The target was the tRNA threonylcarbamoyladenosine biosynthesis protein TsaE from Arenicella.

Target sequence: MQKLFESHSLGDTIKIGEMIASNLDAPASVYLNGSMGAGKTTLIRAILAGLGYTAPVTSPTYNLIHEYPLPSMTVYHMDLYRLEDPQELEYLAIEDLWREDSLFLIEWPERGAGWLPKATATVQISPHENQQSESRMIAFERL

Starting minibinder sequence: PSPYDEELRLVRRLMRENKQSLRAVRRLQRAYARRGGDDPEIAALLAQAVDDFQQRARALYRIEKALEEAARRQQ

Predicted complex (target, then binder):
């Protein structure tokens, strides 16, 4: 299943995140691709809100894994931008996170190659090619 | 025997112990959420504990790799 969205505002990105959330069921592993500043983290916050996470999303540090426990699932936001060696993931006990009630949202997945669950969906965020605005194309594909 | 064998054994022990602590505090966090726990102060303390063990894991990993490199340079 593939869907393509256009986002021209934060409000658009929030709506897109809610639509993506409605198409995700645990267990799942979502690889988010896009350049620095493309809006991956903003979209992740929108997806979390769509899954029912209502507390503030706090990520003031450069921790690699952020946990968002919900009554029926746990969402793991992995931001691997600062990962220097994929083997570090072993000592973060990443193998214990692969559960039937787990949903992974992974930024910079290539940095963790060999240590991540296989993608069950992908998101690609790119600039709108024919416009000079802050518009984005968001492609969601369930594999 | 390699240089820094004792230091490497110690840091690797700390890494294993830290990993077990991280696993345990994550289990505690999930258990609290599953029982419907909604006290934001408790949720914040649990999240902070998880973050602290992750930070320690990264620091220990860097120490181990630095010791391994130093040992290779002396052989």
């Amino acid at each position: 299943m593939q869907k393509l969205f256009e986002s021209h505002s934060l409000g658009d990105t929030i709506k897109i995140g809610e639509m993506i959330a409605s198409n995700l069921d645990a267990p799942a592993s979502v690889y988010l691709n896009g350049s620095m500043g493309a809006g991956k983290t903003t979209l992740i916050r929108a997806i979390l809100a769509g899954l029912g996470y209502t507390a503030p999303v706090t990520s003031p540090t450069y921790n690699l894994i952020h946990e968002y426990p919900l009554p029926s699932m746990t969402v793991y936001h992995m931001d691997l931008y600062r990962l220097e060696d994929p083997q570090e993931l072993e000592y973060l006990a990443i193998e214990d996170l692969w559960r039937e009630d787990s949903l992974f949202l992974i930024e910079w997945p290539e940095r963790g190659a060999g240590w991540l669950p296989k993608a069950t969906a992908t998101v690609q965020i790119s600039p709108h090619e024919n416009q000079q605005s802050e518009s984005r194309m968001i492609a969601f594909e369930r594999l | 025997p390699s240089p820094y064998d004792e230091e490497l054994r110690l840091v690797r022990r700390l890494m294993r112990e830290n990993k077990q602590s991280l696993r345990a505090v994550r289990r505690l966090q999930r258990a609290y959420a599953r029982r419907g726990g909604d006290d934001p102060e408790i949720a914040a303390l649990l999240a902070q504990a998880v973050d602290d063990f992750q930070q320690r894991a990264r620091a220990l990993y860097r120490i181990e790799k630095a010791l391994e490199e130093a040992a290779r340079r002396q052989q």

All structures and effects on binding described here were computational predictions, not measurements.

## Mutant 1

R26V+A33W+D51S was predicted to impair binding. In the binder's first helix, Arg26 had formed a salt bridge with target Glu67 and a hydrogen bond to the backbone of target Leu92. Valine could make neither, and only grazed target Asp96 and Leu97. Trp33 lost alanine's contact with target Pro69, while Ser51, in the second helix, still hydrogen-bonded to target Asn63. Either first-helix change could have been responsible.

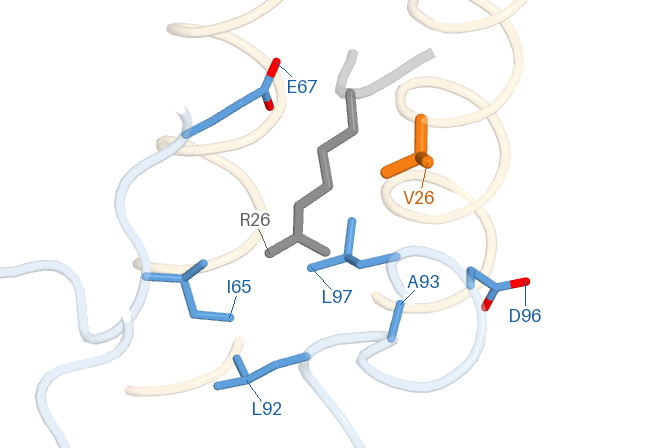
R26V near target Glu67, Leu92, Asp96 and Leu97, with the old side chain gray, the new one orange and target residues blue. These views use one predicted model apiece and draw its polar contacts as dashes; a bond that most other predictions lack is treated as absent in the text.

## Mutant 2

For R27Y+R34Y+Y61E, predicted affinity declined steeply. The complex could not be modelled reliably, so only the old contacts offered clues. Binder Arg27 had brushed target Asp96, and Arg34 had paired with target Asp101. Tyr61, in the second helix, had rested on target Asp85, Glu88 and Tyr91. Replacing its ring with a carboxylate beside acidic residues plausibly caused repulsion.

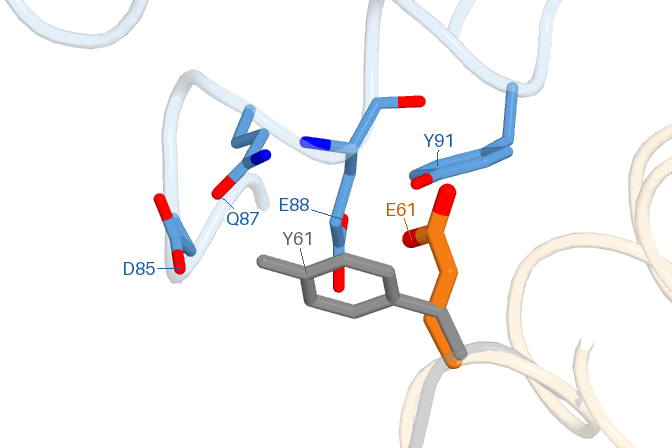
Y61E laid onto the earlier design's pose, beside target Asp85, Gln87, Glu88 and Tyr91.

## Mutant 3

K19Q+Q29Y+D51T was expected to make the binder neither tighter nor looser. Gln19 gave up lysine's salt bridge with target Glu95 but kept its hydrogen bond to the Glu90 backbone and its packing against Ala93. Binder Tyr29 still lay on target Pro69, and Thr51 still engaged target Asn63. These retained contacts apparently sufficed, and the starting sequence remained the working design.

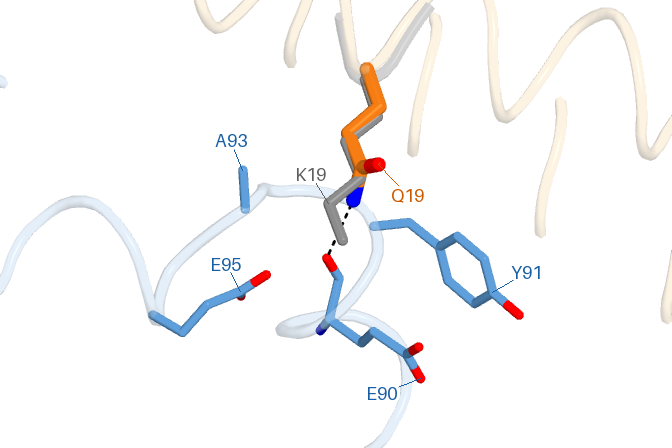
K19Q beside target Glu90, Ala93 and Glu95.

## Mutant 4

L22E+R30F+D51N was predicted to impair binding severely, and no dependable pose emerged. Binder Leu22 had packed against target Leu92, Arg30 had lain against the like-charged target Arg99, and Asp51 had hydrogen-bonded to target Asn63. Glu22 was a natural suspect, since burying a charge against a leucine is costly, but it was not tested alone.

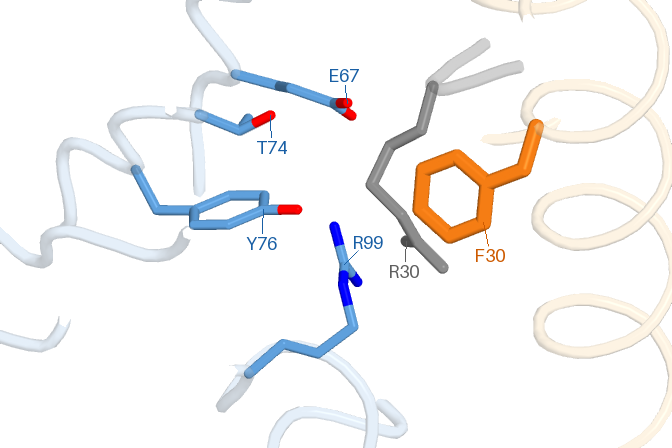
R30F with target Glu67, Thr74, Tyr76 and Arg99.

## Mutant 5

For R58I+Y61L, modelled affinity fell. Arg58, in the binder's second helix, had packed against target Leu64, hydrogen-bonded to the Arg82 backbone and formed a salt bridge with Glu88. Isoleucine offered only packing, against target Leu64, Glu88 and Leu92. Leu61 kept contact with target Glu88 but lacked the tyrosine's reach to Asp85 and Tyr91. Nonpolar contact seemed a poor substitute for what was lost.

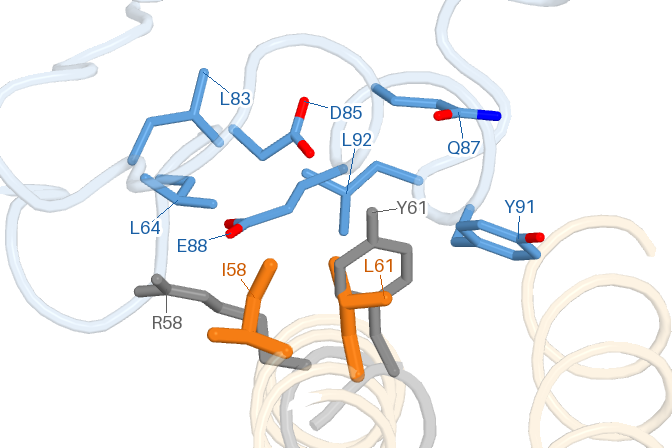
R58I and Y61L among target Leu64, Asp85, Glu88, Tyr91 and Leu92.

## Mutant 6

R58M+R62I was expected to make the binder looser than the working design. Met58 lay against target Glu88 and Leu92 but could not reproduce arginine's polar bonds. Ile62 lost the salt bridge to target Glu84 and found no lasting partner. Together they suggested that this acidic stretch of the target preferred positive charge opposite it.

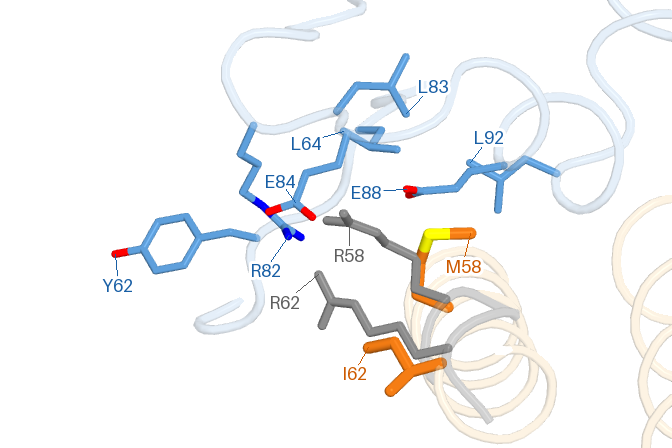
R58M and R62I near target Arg82, Glu84, Glu88 and Leu92.

## Mutant 7

A33L+Q54K was predicted to weaken binding. Binder Leu33 still touched target Pro69. Lys54, in the second helix, kept glutamine's hydrogen bond to the backbone of target Ile65 and gained a salt bridge with Glu67, but no longer packed against Ile65. Binder Arg58 also lost its bond to the target's Arg82 backbone. The new ion pair may have come at the price of a poorer fit nearby.

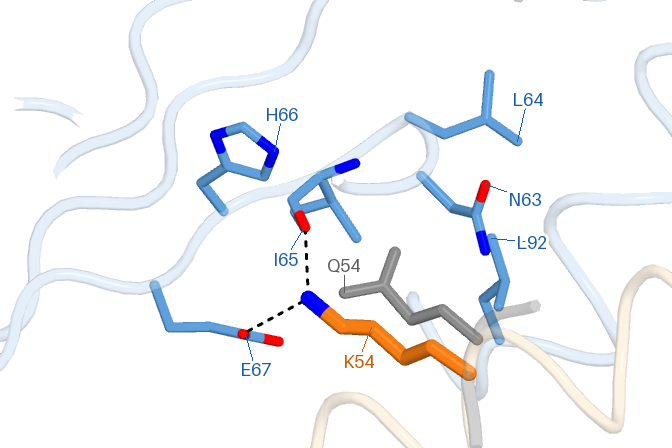
Q54K beside target Ile65, Glu67 and Leu92.

## Mutant 8

For M15R+R34I, predicted affinity held steady. In the binder's first helix, Arg15 packed against target Tyr91 as methionine had, and added a hydrogen bond to it. Ile34 lost the salt bridge with target Asp101. Either both changes mattered little or they offset each other, and neither was kept.

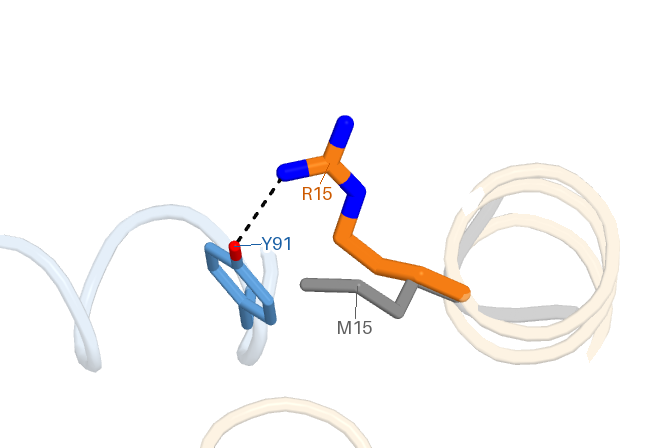
M15R against target Tyr91.

## Mutant 9

R34K+Q55L was expected to leave the binder about as tight as the working design. Despite its charge, Lys34 did not maintain the pairing with target Asp101, which again looked dispensable. Leu55 traded glutamine's hydrogen bond to target Asn63 for packing against Tyr62 and Asn63. Binder Gln54 and Arg58 gained backbone hydrogen bonds to the same target loop, perhaps compensating.

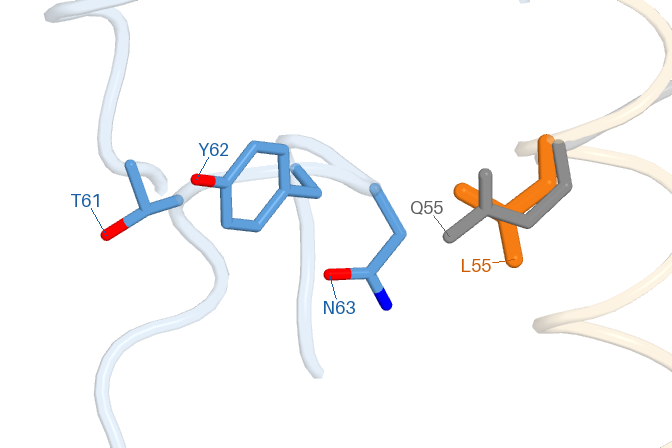
Q55L beside target Thr61, Tyr62 and Asn63.

## Mutant 10

R23M+R26L+V50L was predicted to impair binding greatly. Met23 preserved packing against target Ala93 and Asp96 but lost the salt bridge to Asp96. Leu26 kept contact with target Leu97 while giving up the polar bonds to Glu67 and the Leu92 backbone. Leu50, like valine, scarcely reached target Glu67. A nonpolar residue at binder position 26 again accompanied a decline, although the contacts did not explain its size.

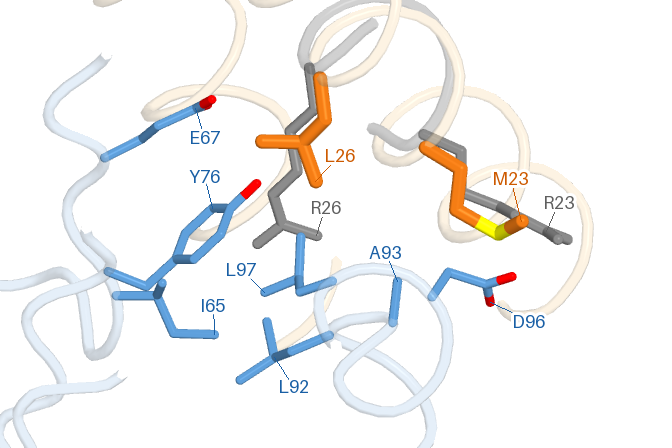
R26L and R23M near target Glu67, Leu92, Ala93, Asp96 and Leu97.

## Mutant 11

For Q55H+Y61F, computed affinity was essentially unchanged. His55 lost the hydrogen bond to target Asn63. Phe61, lacking a hydroxyl, could not hydrogen-bond to target Asp85, but its ring packed against Asp85, Gln87, Glu88 and Tyr91. The ring thus appeared to matter more than the hydroxyl. The working design stayed as it was.

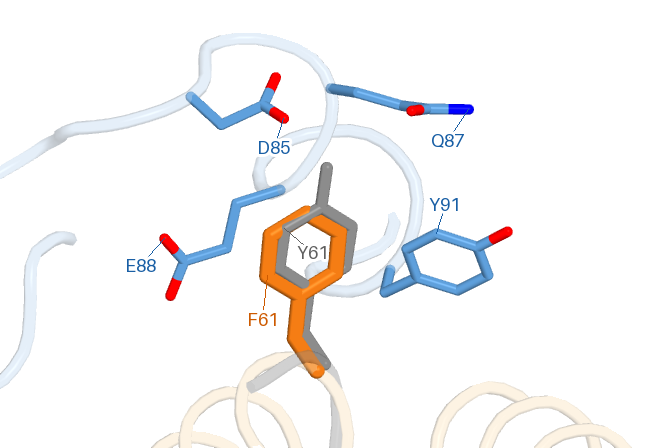
Y61F against target Asp85, Gln87, Glu88 and Tyr91.

## Mutant 12

R26L+Q55L was expected to loosen binding relative to the working design. Leu26 again packed against target Leu97 without arginine's polar bonds. Binder Gln29 picked up a hydrogen bond to target Glu67, but Gln54 lost its bond to the target's Ile65 backbone. Leu55 made the same contacts as when it was tolerated in mutant 9, so Leu26 was the likelier cause.

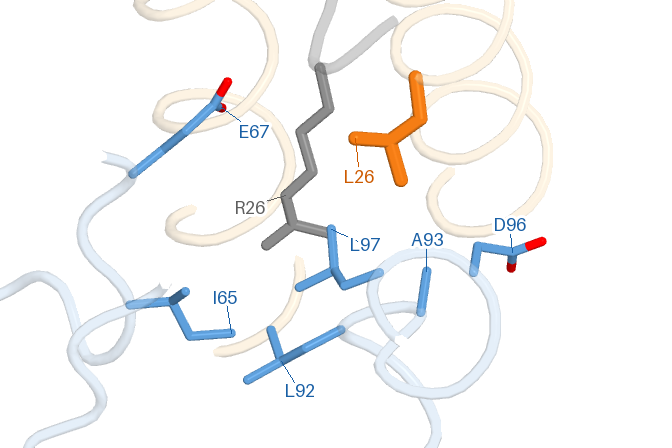
R26L near target Glu67, Leu92 and Leu97.

## Mutant 13

R23I+Q29H was predicted to improve binding. In the first helix, Ile23 packed against target Ala93 and Asp96 as arginine had, and binder Arg27, a turn away, took over the salt bridge to Asp96. His29 lay on target Pro69, like the glutamine before it. Dividing packing and charge pairing between neighbors may have helped, though neither mutation was tested separately. This mutant became the working design.

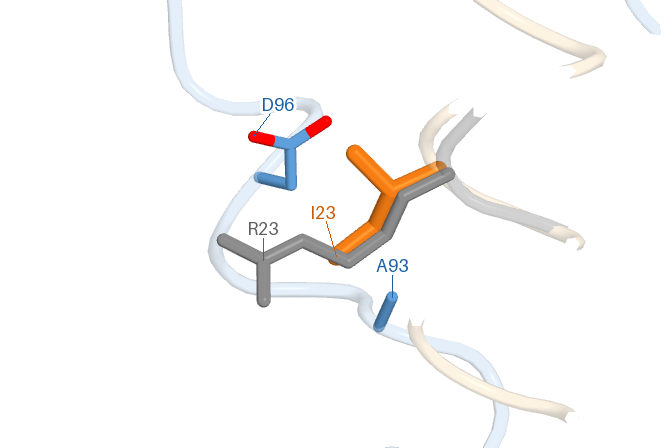
R23I against target Ala93 and Asp96.

## Mutant 14

For L22T+R58L+Y61W, predicted affinity declined from that of the new working design. The shorter Thr22 hardly reached target Leu92. Leu58 packed against target Leu64 and Leu92 but lost the polar bonds to Arg82 and Glu88. Trp61 covered the same target residues as tyrosine, without the hydrogen bond. Binder Arg26 also lost its salt bridge to target Glu67, which His29 now engaged. Blame could not be apportioned, but removing Arg58 again went with a loss.

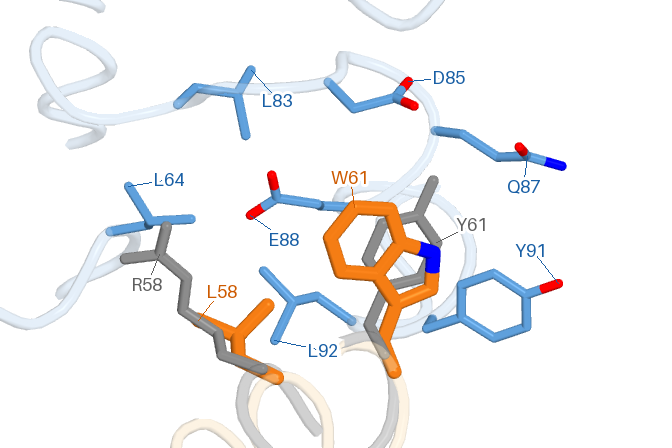
Y61W and R58L among target Leu64, Asp85, Glu88, Tyr91 and Leu92.

## Mutant 15

R30V+Q54I was expected to make the binder neither tighter nor looser. Val30 ended the like-charge encounter with target Arg99 and only skimmed Pro69, Thr74 and Tyr76. Ile54 lost the hydrogen bond to the backbone of target Ile65 and packed against Asn63 instead. Binder Arg34 gained contacts with target Leu70, Pro71 and Met73. Gains and losses may have balanced, and the mutations were not kept.

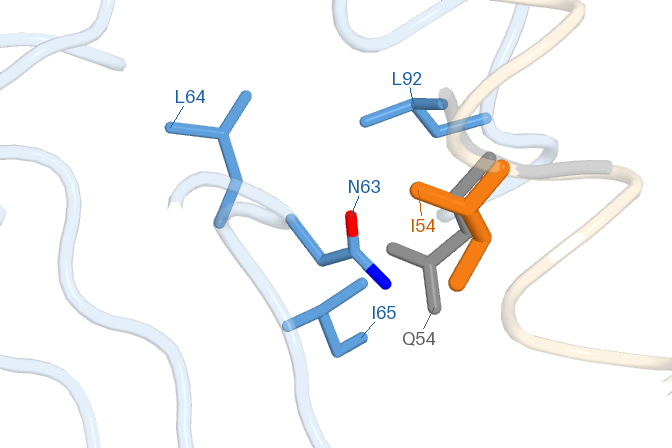
Q54I near target Asn63, Ile65 and Leu92.

## Mutant 16

R16E+R26S+Y61F was predicted to strengthen binding. Binder position 16 had no lasting target contact before or after. Ser26 gave up arginine's salt bridge and its contacts with target Leu92 and Leu97, but hydrogen-bonded to target Glu67, as binder His29 now did too. Unlike valine or leucine, serine still offered that carboxylate a polar partner, which may explain the contrast. Phe61 packed as in mutant 11, where it had brought no evident gain. All three mutations entered the working design.

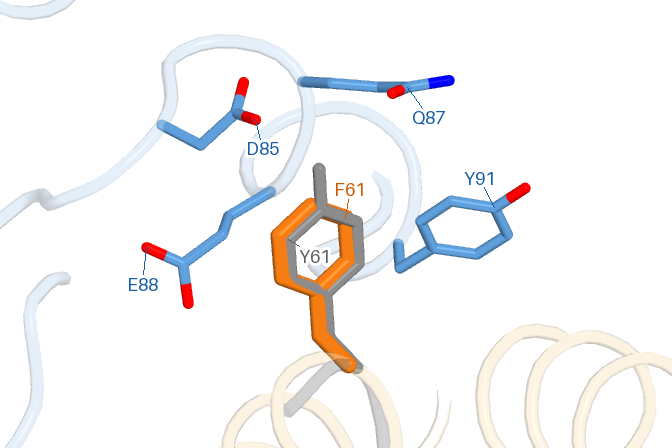
Y61F beside target Asp85, Gln87, Glu88 and Tyr91.

## Mutant 17

For I23R+S26R, which restored the original arginines, modelled affinity declined. Arg23 formed salt bridges with target Glu95 and Asp96 but no longer packed against Ala93. Arg26 regained its bonds to target Glu67 and the Leu92 backbone, while binder His29 lost its hydrogen bond to Glu67. The isoleucine and serine, as a pair, apparently fitted better despite making no salt bridges.

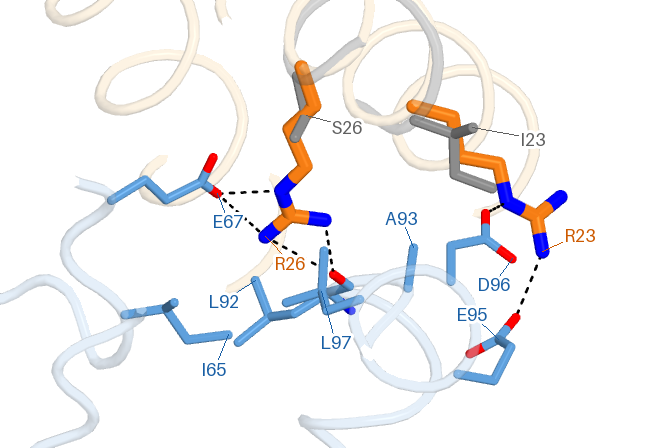
S26R and I23R near target Glu67, Leu92, Ala93, Glu95 and Asp96.

## The final design

Mutant 16 was the best design overall. It carried R16E+R23I+R26S+Q29H+Y61F, had a confidently modelled interface and was predicted to bind better than the starting sequence.

Final sequence: PSPYDEELRLVRRLMEENKQSLIAVSRLHRAYARRGGDDPEIAALLAQAVDDFQQRARALFRIEKALEEAARRQQ

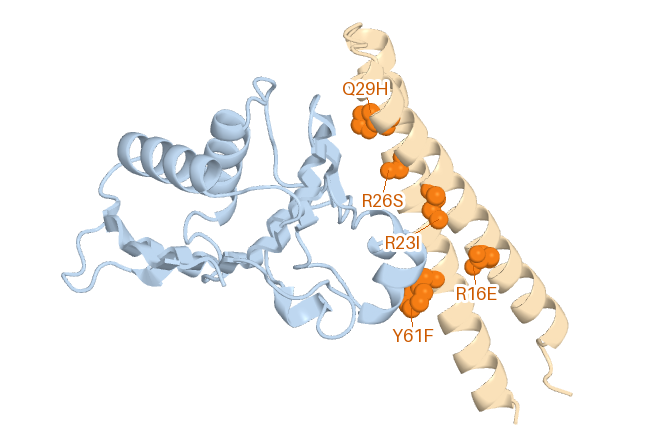
The final complex, with the target pale blue, the binder pale orange and side chains that differ from the start shown as orange spheres.

Along the binder's first helix, the predictions favored Leu22 against target Leu92, Ile23 against Ala93 and Asp96, and the polar pair Ser26 and His29 at target Glu67. Along the second, they favored Arg58 bridging target Glu88 and the Arg82 backbone, and phenylalanine or tyrosine at position 61 against target Tyr91. Binder Arg62 at target Glu84, and Asp51 and Gln54 at target Asn63 and Ile65, completed that side, though threonine at 51 and isoleucine at 54 were tolerated. Binder positions 15, 19, 34 and 55 also accepted changes.

The predictions disfavored nonpolar residues at binder positions 26 and 58, polar replacements for Leu22, bulk at 33, and leucine or glutamate at 61, although each was seen only alongside other mutations. Extra salt bridges did not reliably raise predicted affinity, and the favored design combined nonpolar packing with well-placed polar partners for target Glu67 and Glu88.